Biochemist: The target is the cell division protein BolA from Francisellaceae, and the binder is a nanobody. Residues are numbered straight along each chain as shown, not by an antibody scheme.

Target sequence: MDSTTVADQIKTQILSKVEPQAIIEVIDETHKHVKHKSYTQGKYYFVLNINSQKLSTITKIQSHKQIFKAVEDLMPYIHALSIKIKPE

Starting nanobody: QVQLVESGGGSVQAGGSLRLSCAASGVTSRLVNMGWFRQAPGKQREFVAAIVVINGNTYYADSVKGRFTITRDNAKNTMYLQMDSLKPEDTAVYYCNANVIYSATEQKKYWGQGTQVTVSS

Predicted structure:
Amino acid sequence: MDSTTVADQIKTQILSKVEPQAIIEVIDETHKHVKHKSYTQGKYYFVLNINSQKLSTITKIQSHKQIFKAVEDLMPYIHALSIKIKPE
Amino acid sequence: QVQLVESGGGSVQAGGSLRLSCAASGVTSRLVNMGWFRQAPGKQREFVAAIVVINGNTYYADSVKGRFTITRDNAKNTMYLQMDSLKPEDTAVYYCNANVIYSATEQKKYWGQGTQVTVSS
């Protein structure tokens, strides 16, 4: 599954399972990591920028737990997921 | 252009019921969810309810749980809000919204014009 499709599915799962009112941007940064020893083709490095008042009012541990649960079926395609949450 | 048109607002006595409708047109990409917000005079717009298109999951503000029910007609791209046991505190302009995904990096929220709900004691 290519990175564009994985990124779309990450966005869709979070909006469907965690916070329907969020604004989400999924950025593929895999190109910054292709020379790393741990690099694996077909596994991607994503930055997840989330604007959500609801998620900003809970702890990072709670928000990350909800997000990782929502995308757990996509984890075989994800090498790293950097999550940044801001209020609206 | 995505357009959302609300209808069904009006005036009722406390304890009464109203049913709001929101018709969506011009949706050419993935509609992920639709929802309702409300704004009373002098207050910030607040979340009321949302429904996710692909799985039907619903979300409600604590203040309306058990009294309001959100549903959606997939065939018509129309969302409804059944409002029962209405209270004067529910008096507000109710706005529907829709969340549309265009790409991993592009998402837009669309808003309707609003419909007035007035609940008299």

Structural biologist: Everything we say about structure or binding comes from computed models scored at the interface; none of it has been measured.

Biochemist: Round one is N33->L, in the nanobody's CDR1. N33 uses its side chain to hydrogen-bond the backbone of the target's P20, and it also rests against that proline. Would leucine hurt how this binder sticks to the target?

Structural biologist: Yes, it's predicted to hurt, and badly. The model no longer settles on a trustworthy placement, so there are no new contacts to read. Leucine's side chain can't hydrogen-bond, which probably leaves that backbone without its partner.

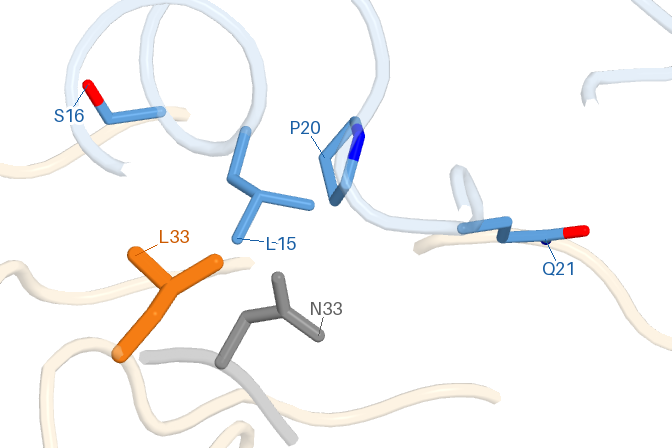
Close-up of N33->L near the target's L15, S16, P20 and Q21, with the old side chain in gray, the new one in orange and the target's residues in blue. The close-ups each come from a single predicted structure, whose polar contacts are dashed; the text goes by what most predictions agree on, which may be fewer bonds.

Biochemist: So N33 stays. Next is Y59->W in CDR2. The tyrosine hydrogen-bonds the backbone of the target's S16 and K17 and lies against P20. Would tryptophan strengthen how the binder grips the target?

Structural biologist: Yes, the prediction is stronger binding, so W59 enters the working design. The tyrosine's hydrogen bonds go, but W59 now covers the target's K17, V18 and P20. Elsewhere, the binder's N99 gains a hydrogen bond to the backbone of A22. My inference is that a broad aromatic surface suits this patch well enough to outweigh the lost polar contacts.

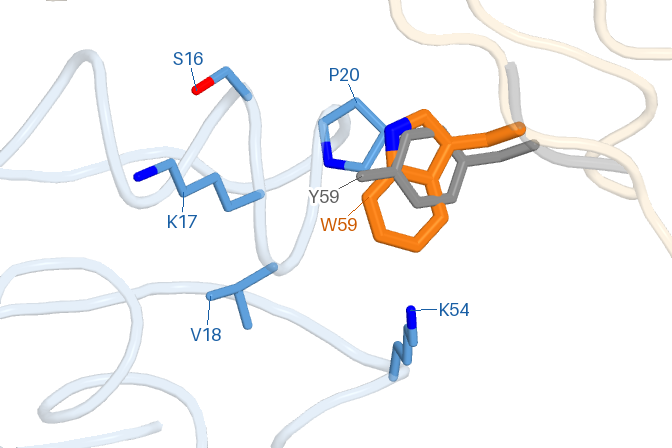
Close-up of Y59->W with the target's S16, K17, V18, P20 and K54.

Biochemist: Now CDR3, with W59 in place. I101 sits against the target's K11 and L15, and the substitution is I101->P. Does it improve binding, or is it a liability?

Structural biologist: It's a liability, and a large one by prediction. The modelled complex loses its dependable pose, so P101's own contacts can't be judged. Proline is rigid and offers less greasy surface than isoleucine, which may be a poor match for both the loop and the target's L15.

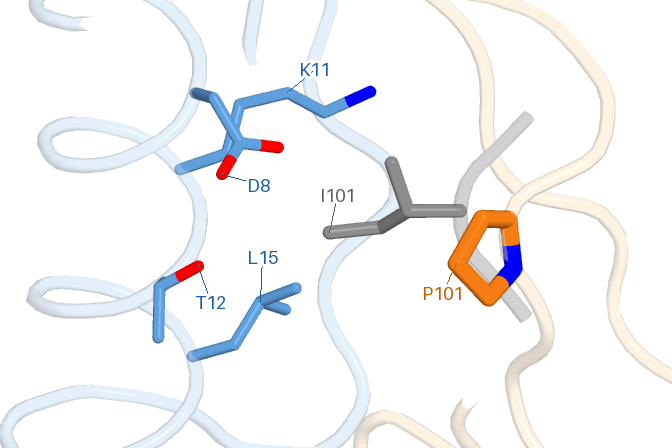
Close-up of I101->P, with the variant laid onto the earlier design's pose, near the target's D8, K11, T12 and L15.

Biochemist: Back to I101, then, and along the loop to S103. Its backbone, not its side chain, hydrogen-bonds the target's K11. Does S103->G cost us anything in binding to the target?

Structural biologist: Yes, some binding is predicted to be lost. G103 only grazes the target's D8 and K11, and the backbone bond to K11 is gone. So are three others: N97 to the target's Q21, N99 to the backbone of A22, and the backbone pairing between A104 and V26. Glycine is more flexible than serine, so the loop may hold its shape less well.

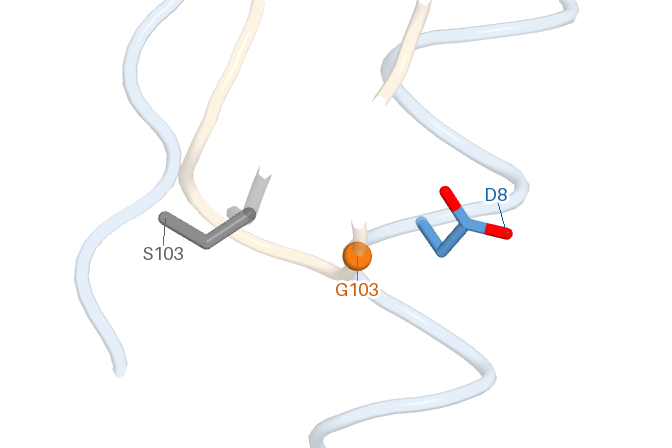
Close-up of S103->G with the target's D8.

Biochemist: S103 is restored. At the far end of CDR3, K109 hydrogen-bonds the backbone of the target's Q21, lies along Q21 and I23, and forms a salt bridge with E88. Would the K109->N variant be preferred over the working design for engaging the target?

Structural biologist: No, the working design is predicted to bind far better. With N109 the model finds no pose worth trusting. Asparagine is shorter and uncharged, so it can't form a salt bridge with the target's E88, and it probably can't cover the same ground.

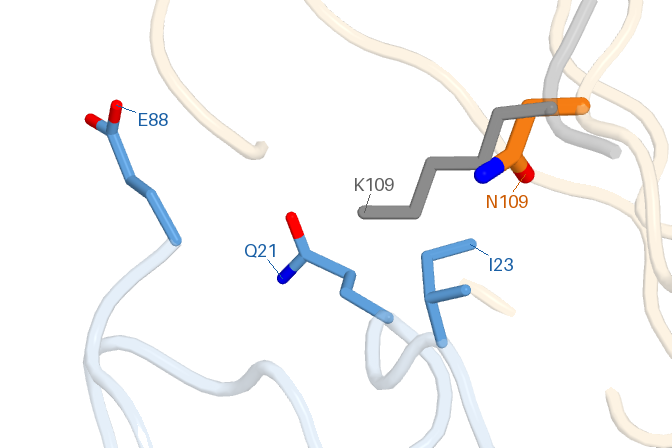
Close-up of K109->N with the target's Q21, I23 and E88.

Biochemist: K109 stays. T105, also in CDR3, sits against the target's E25. Would T105->H hurt how this binder sticks to the target?

Structural biologist: Yes, it's expected to hurt. H105 leaves E25 and rests on the target's I27 instead, while N99 loses its hydrogen bond to the backbone of A22. The likely reason is size: the larger ring doesn't settle where threonine did.

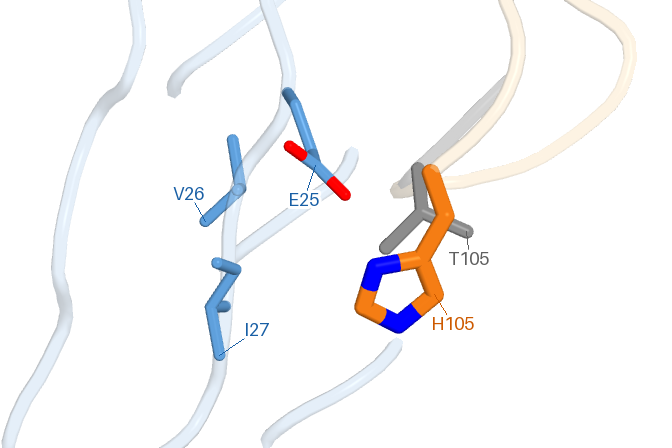
Close-up of T105->H with the target's E25, V26 and I27.

Biochemist: Threonine returns. A50, in CDR2, touches the target's P20 through its small side chain. Would A50->G strengthen how the binder grips the target?

Structural biologist: No, the computed grip is weaker. G50 has no lasting contact with the target. W59 also loses its touch on V18, and the hydrogen bonds from N97 to Q21 and from N99 to the backbone of A22 disappear. Glycine has no methyl group to set against the proline, which may be part of the reason.

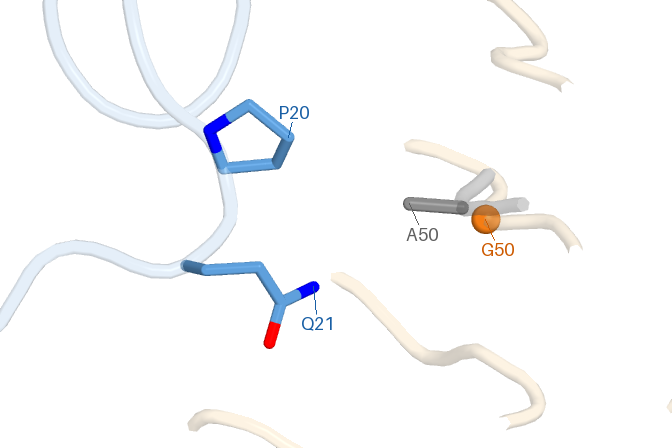
Close-up of A50->G with the target's P20 and Q21.

Biochemist: With A50 back, we return to S103 and its backbone bond to the target's K11. The substitution is S103->I, greasy and branched. Does it improve binding, or is it a liability?

Structural biologist: It's a predicted liability. I103 finds no stable contact of its own. R30 gains a touch on the target's T12, and T105's backbone picks up a bond to K11. Against that, A104 loses its backbone bonds to K11 and V26, and N99 loses A22. The isoleucine's bulk probably disturbs the loop without finding a greasy surface to repay it.

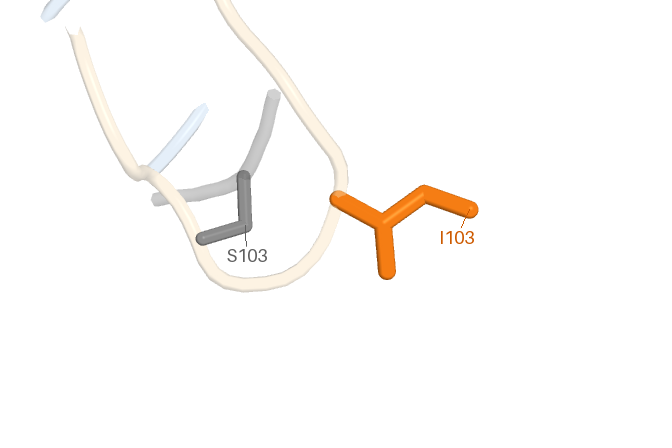
Close-up of S103->I, with the old binder laid onto the new pose and no target residue close enough to be drawn.

Biochemist: Serine again at 103. Q107, in CDR3, hydrogen-bonds the backbone of the target's A22 and I24 and lies on I23. Does Q107->M cost us anything in binding to the target?

Structural biologist: Yes, a great deal of binding is predicted to be lost, and the model gives no reliable position for M107. Methionine is similar in length, but it can't replace glutamine's hydrogen bonds to that strand. That is the simplest explanation.

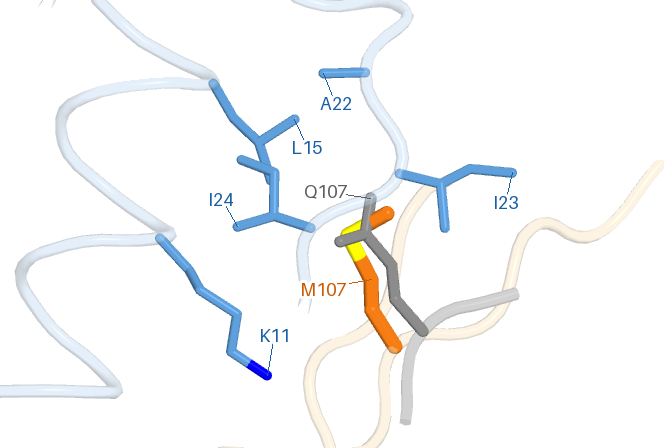
Close-up of Q107->M with the target's K11, L15, A22, I23 and I24.

Biochemist: Q107 remains. W59 now covers the target's K17, V18 and P20. Would the W59->V variant be preferred over the working design for engaging the target?

Structural biologist: No, the working design is predicted to bind better. V59 just brushes the target's S16. F47 moves onto P20, but N33 loses both its hydrogen bond and its contact there, and N97 loses Q21. Valine is probably too small to cover the patch that tryptophan does.

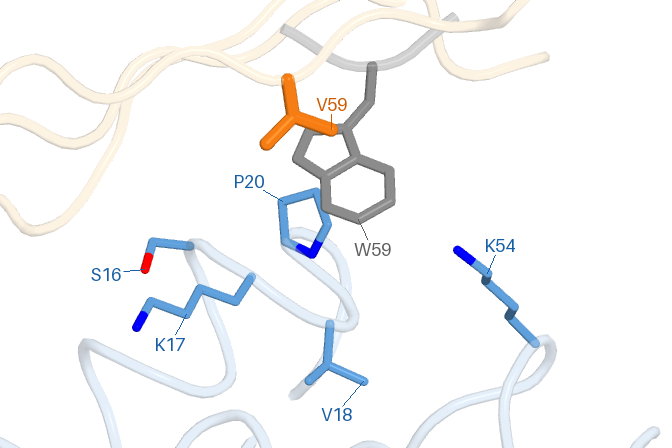
Close-up of W59->V with the target's S16, K17, V18, P20 and K54.

Biochemist: W59 is kept. Position 105 comes up again, where threonine meets the target's E25. Would T105->Y hurt how this binder sticks to the target?

Structural biologist: Yes, the prediction is weaker binding. Y105 shifts to the target's V26. N99 loses its bond to the backbone of A22, and K109 loses its salt bridge with E88. As with histidine, a large ring seems a poor replacement for the compact threonine.

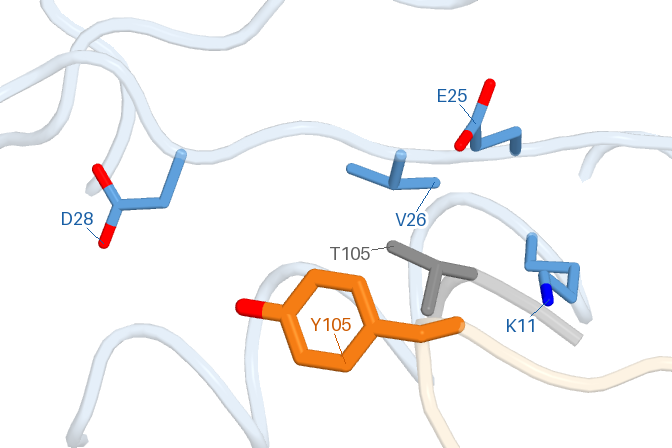
Close-up of T105->Y with the target's K11, E25, V26 and D28.

Biochemist: Threonine stays. N99, in CDR3, uses its side chain to hydrogen-bond the backbone of the target's P20 and A22. Would N99->H strengthen how the binder grips the target?

Structural biologist: No, the grip is predicted to be far weaker, with no dependable pose for H99. Histidine can still hydrogen-bond, so lost polarity alone doesn't explain it. Its bulkier ring may not fit where asparagine does, but the model can't confirm that.

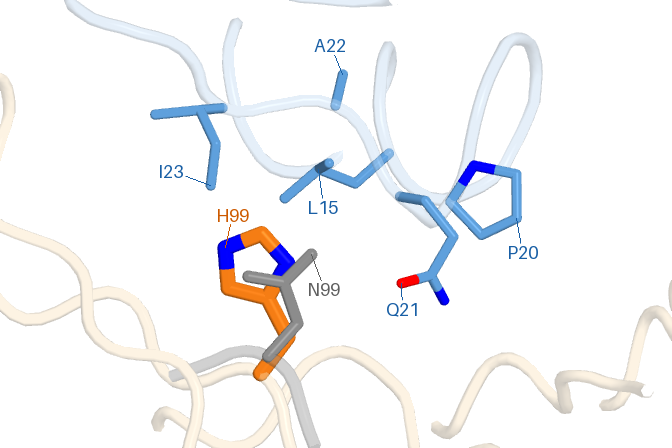
Close-up of N99->H with the target's L15, P20, Q21, A22 and I23.

Biochemist: So N99 is retained. One more side chain at 103, where serine's backbone bonds the target's K11: S103->Y. Does it improve binding, or is it a liability?

Structural biologist: It's a liability, by prediction. Y103 makes no steady contact with the target. T105 gains the target's A7 and a backbone bond to K11, and R30 gains T12. But A104 again loses its backbone bonds to K11 and V26, and N99 loses A22. Bulk here seems to disturb the loop, whether the side chain is greasy or aromatic.

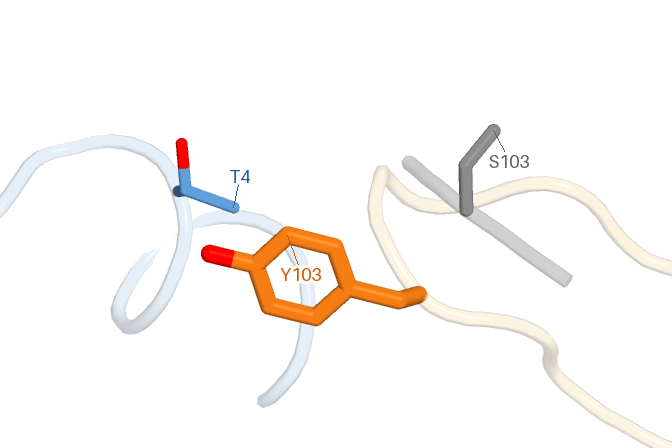
Close-up of S103->Y with the target's T4.

Biochemist: Serine is back. Over in CDR1, V32 rests against the target's L15. Does V32->D cost us anything in binding to the target?

Structural biologist: No real cost; predicted binding holds about where it was, so there's no case for carrying it forward. D32 still lies against L15, though K109 loses its salt bridge with E88. Position 32 apparently tolerates a polar side chain, even a charged one.

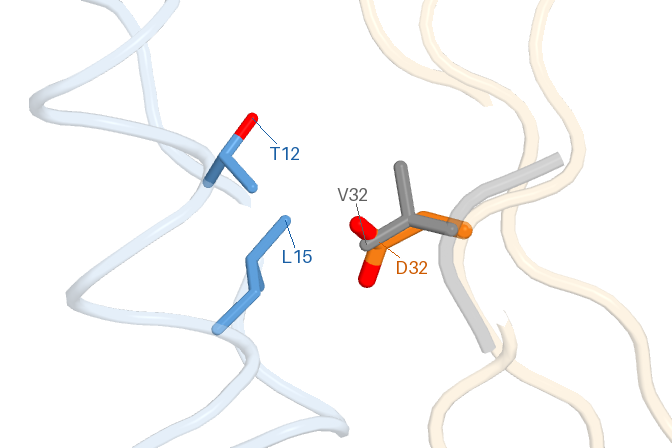
Close-up of V32->D with the target's T12 and L15.

Biochemist: Then valine is still there, touching the target's L15. Would the V32->N variant be preferred over the working design for engaging the target?

Structural biologist: Yes, it's predicted to bind better, and N32 is carried forward. It keeps the contact with L15. N57 gains a hydrogen bond to the backbone of the target's S16, while N99 loses the one to A22. Asparagine is polar like aspartate but carries no charge, which may be why it does better here.

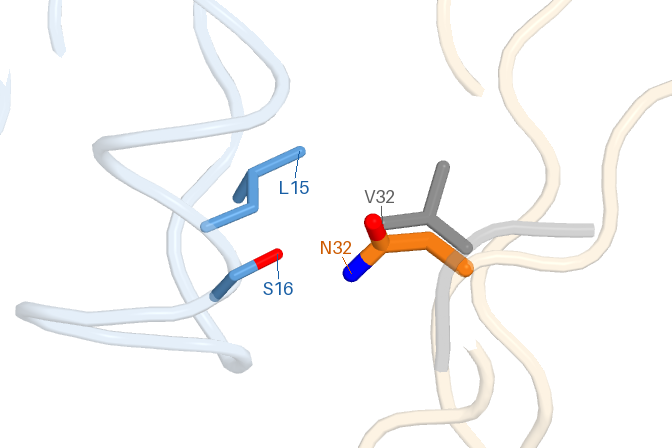
Close-up of V32->N with the target's L15 and S16.

Biochemist: With N32 and W59 both in place, we revisit N33, which hydrogen-bonds the backbone of the target's P20 and rests against it. Would N33->S hurt how this binder sticks to the target?

Structural biologist: No, it should help, and by a large margin in the predictions, so S33 is adopted. Serine keeps the hydrogen bond to P20's backbone but not the packing. N55 gains a bond to the backbone of S16, and N99 regains A22. A small polar side chain probably keeps the essential bond while taking up less room.

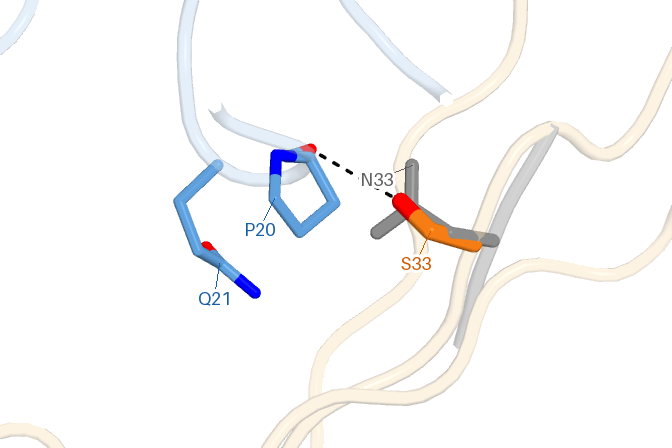
Close-up of N33->S with the target's P20 and Q21.

Biochemist: Which design stands as the overall best?

Structural biologist: The one carrying V32->N/N33->S/Y59->W, predicted to bind far better than the start.

Final nanobody: QVQLVESGGGSVQAGGSLRLSCAASGVTSRLNSMGWFRQAPGKQREFVAAIVVINGNTWYADSVKGRFTITRDNAKNTMYLQMDSLKPEDTAVYYCNANVIYSATEQKKYWGQGTQVTVSS

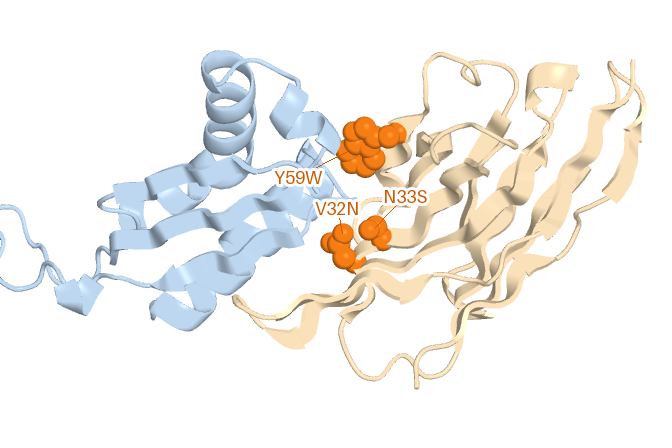
The whole final complex, with the target in pale blue, the binder in pale orange and the side chains that differ from the start as orange spheres.

Biochemist: What does this target want from a binder?

Structural biologist: The predictions favor side chains that hydrogen-bond the exposed backbone of the target's P20 to I24 stretch. On the binder, that means a small polar residue at 33, asparagine at 99, glutamine at 107 and lysine at 109, where the charge can also reach E88. Leucine at 33 and methionine at 107 can't make those bonds, and both fare very badly.

Position 59 favors a broad aromatic over K17 and P20; tryptophan beats both tyrosine and valine. Position 101 favors isoleucine against K11 and L15, with proline the only alternative tried. Position 32 accepts polarity beside L15, and neutral asparagine does better than aspartate or valine.

Keep 103 as serine: glycine, isoleucine and tyrosine all lose its backbone bond to K11. Keep 105 compact, since both rings tried there do worse, and keep at least alanine's methyl at 50. R30, which holds T12 in the final model, was never varied, so its importance remains a guess.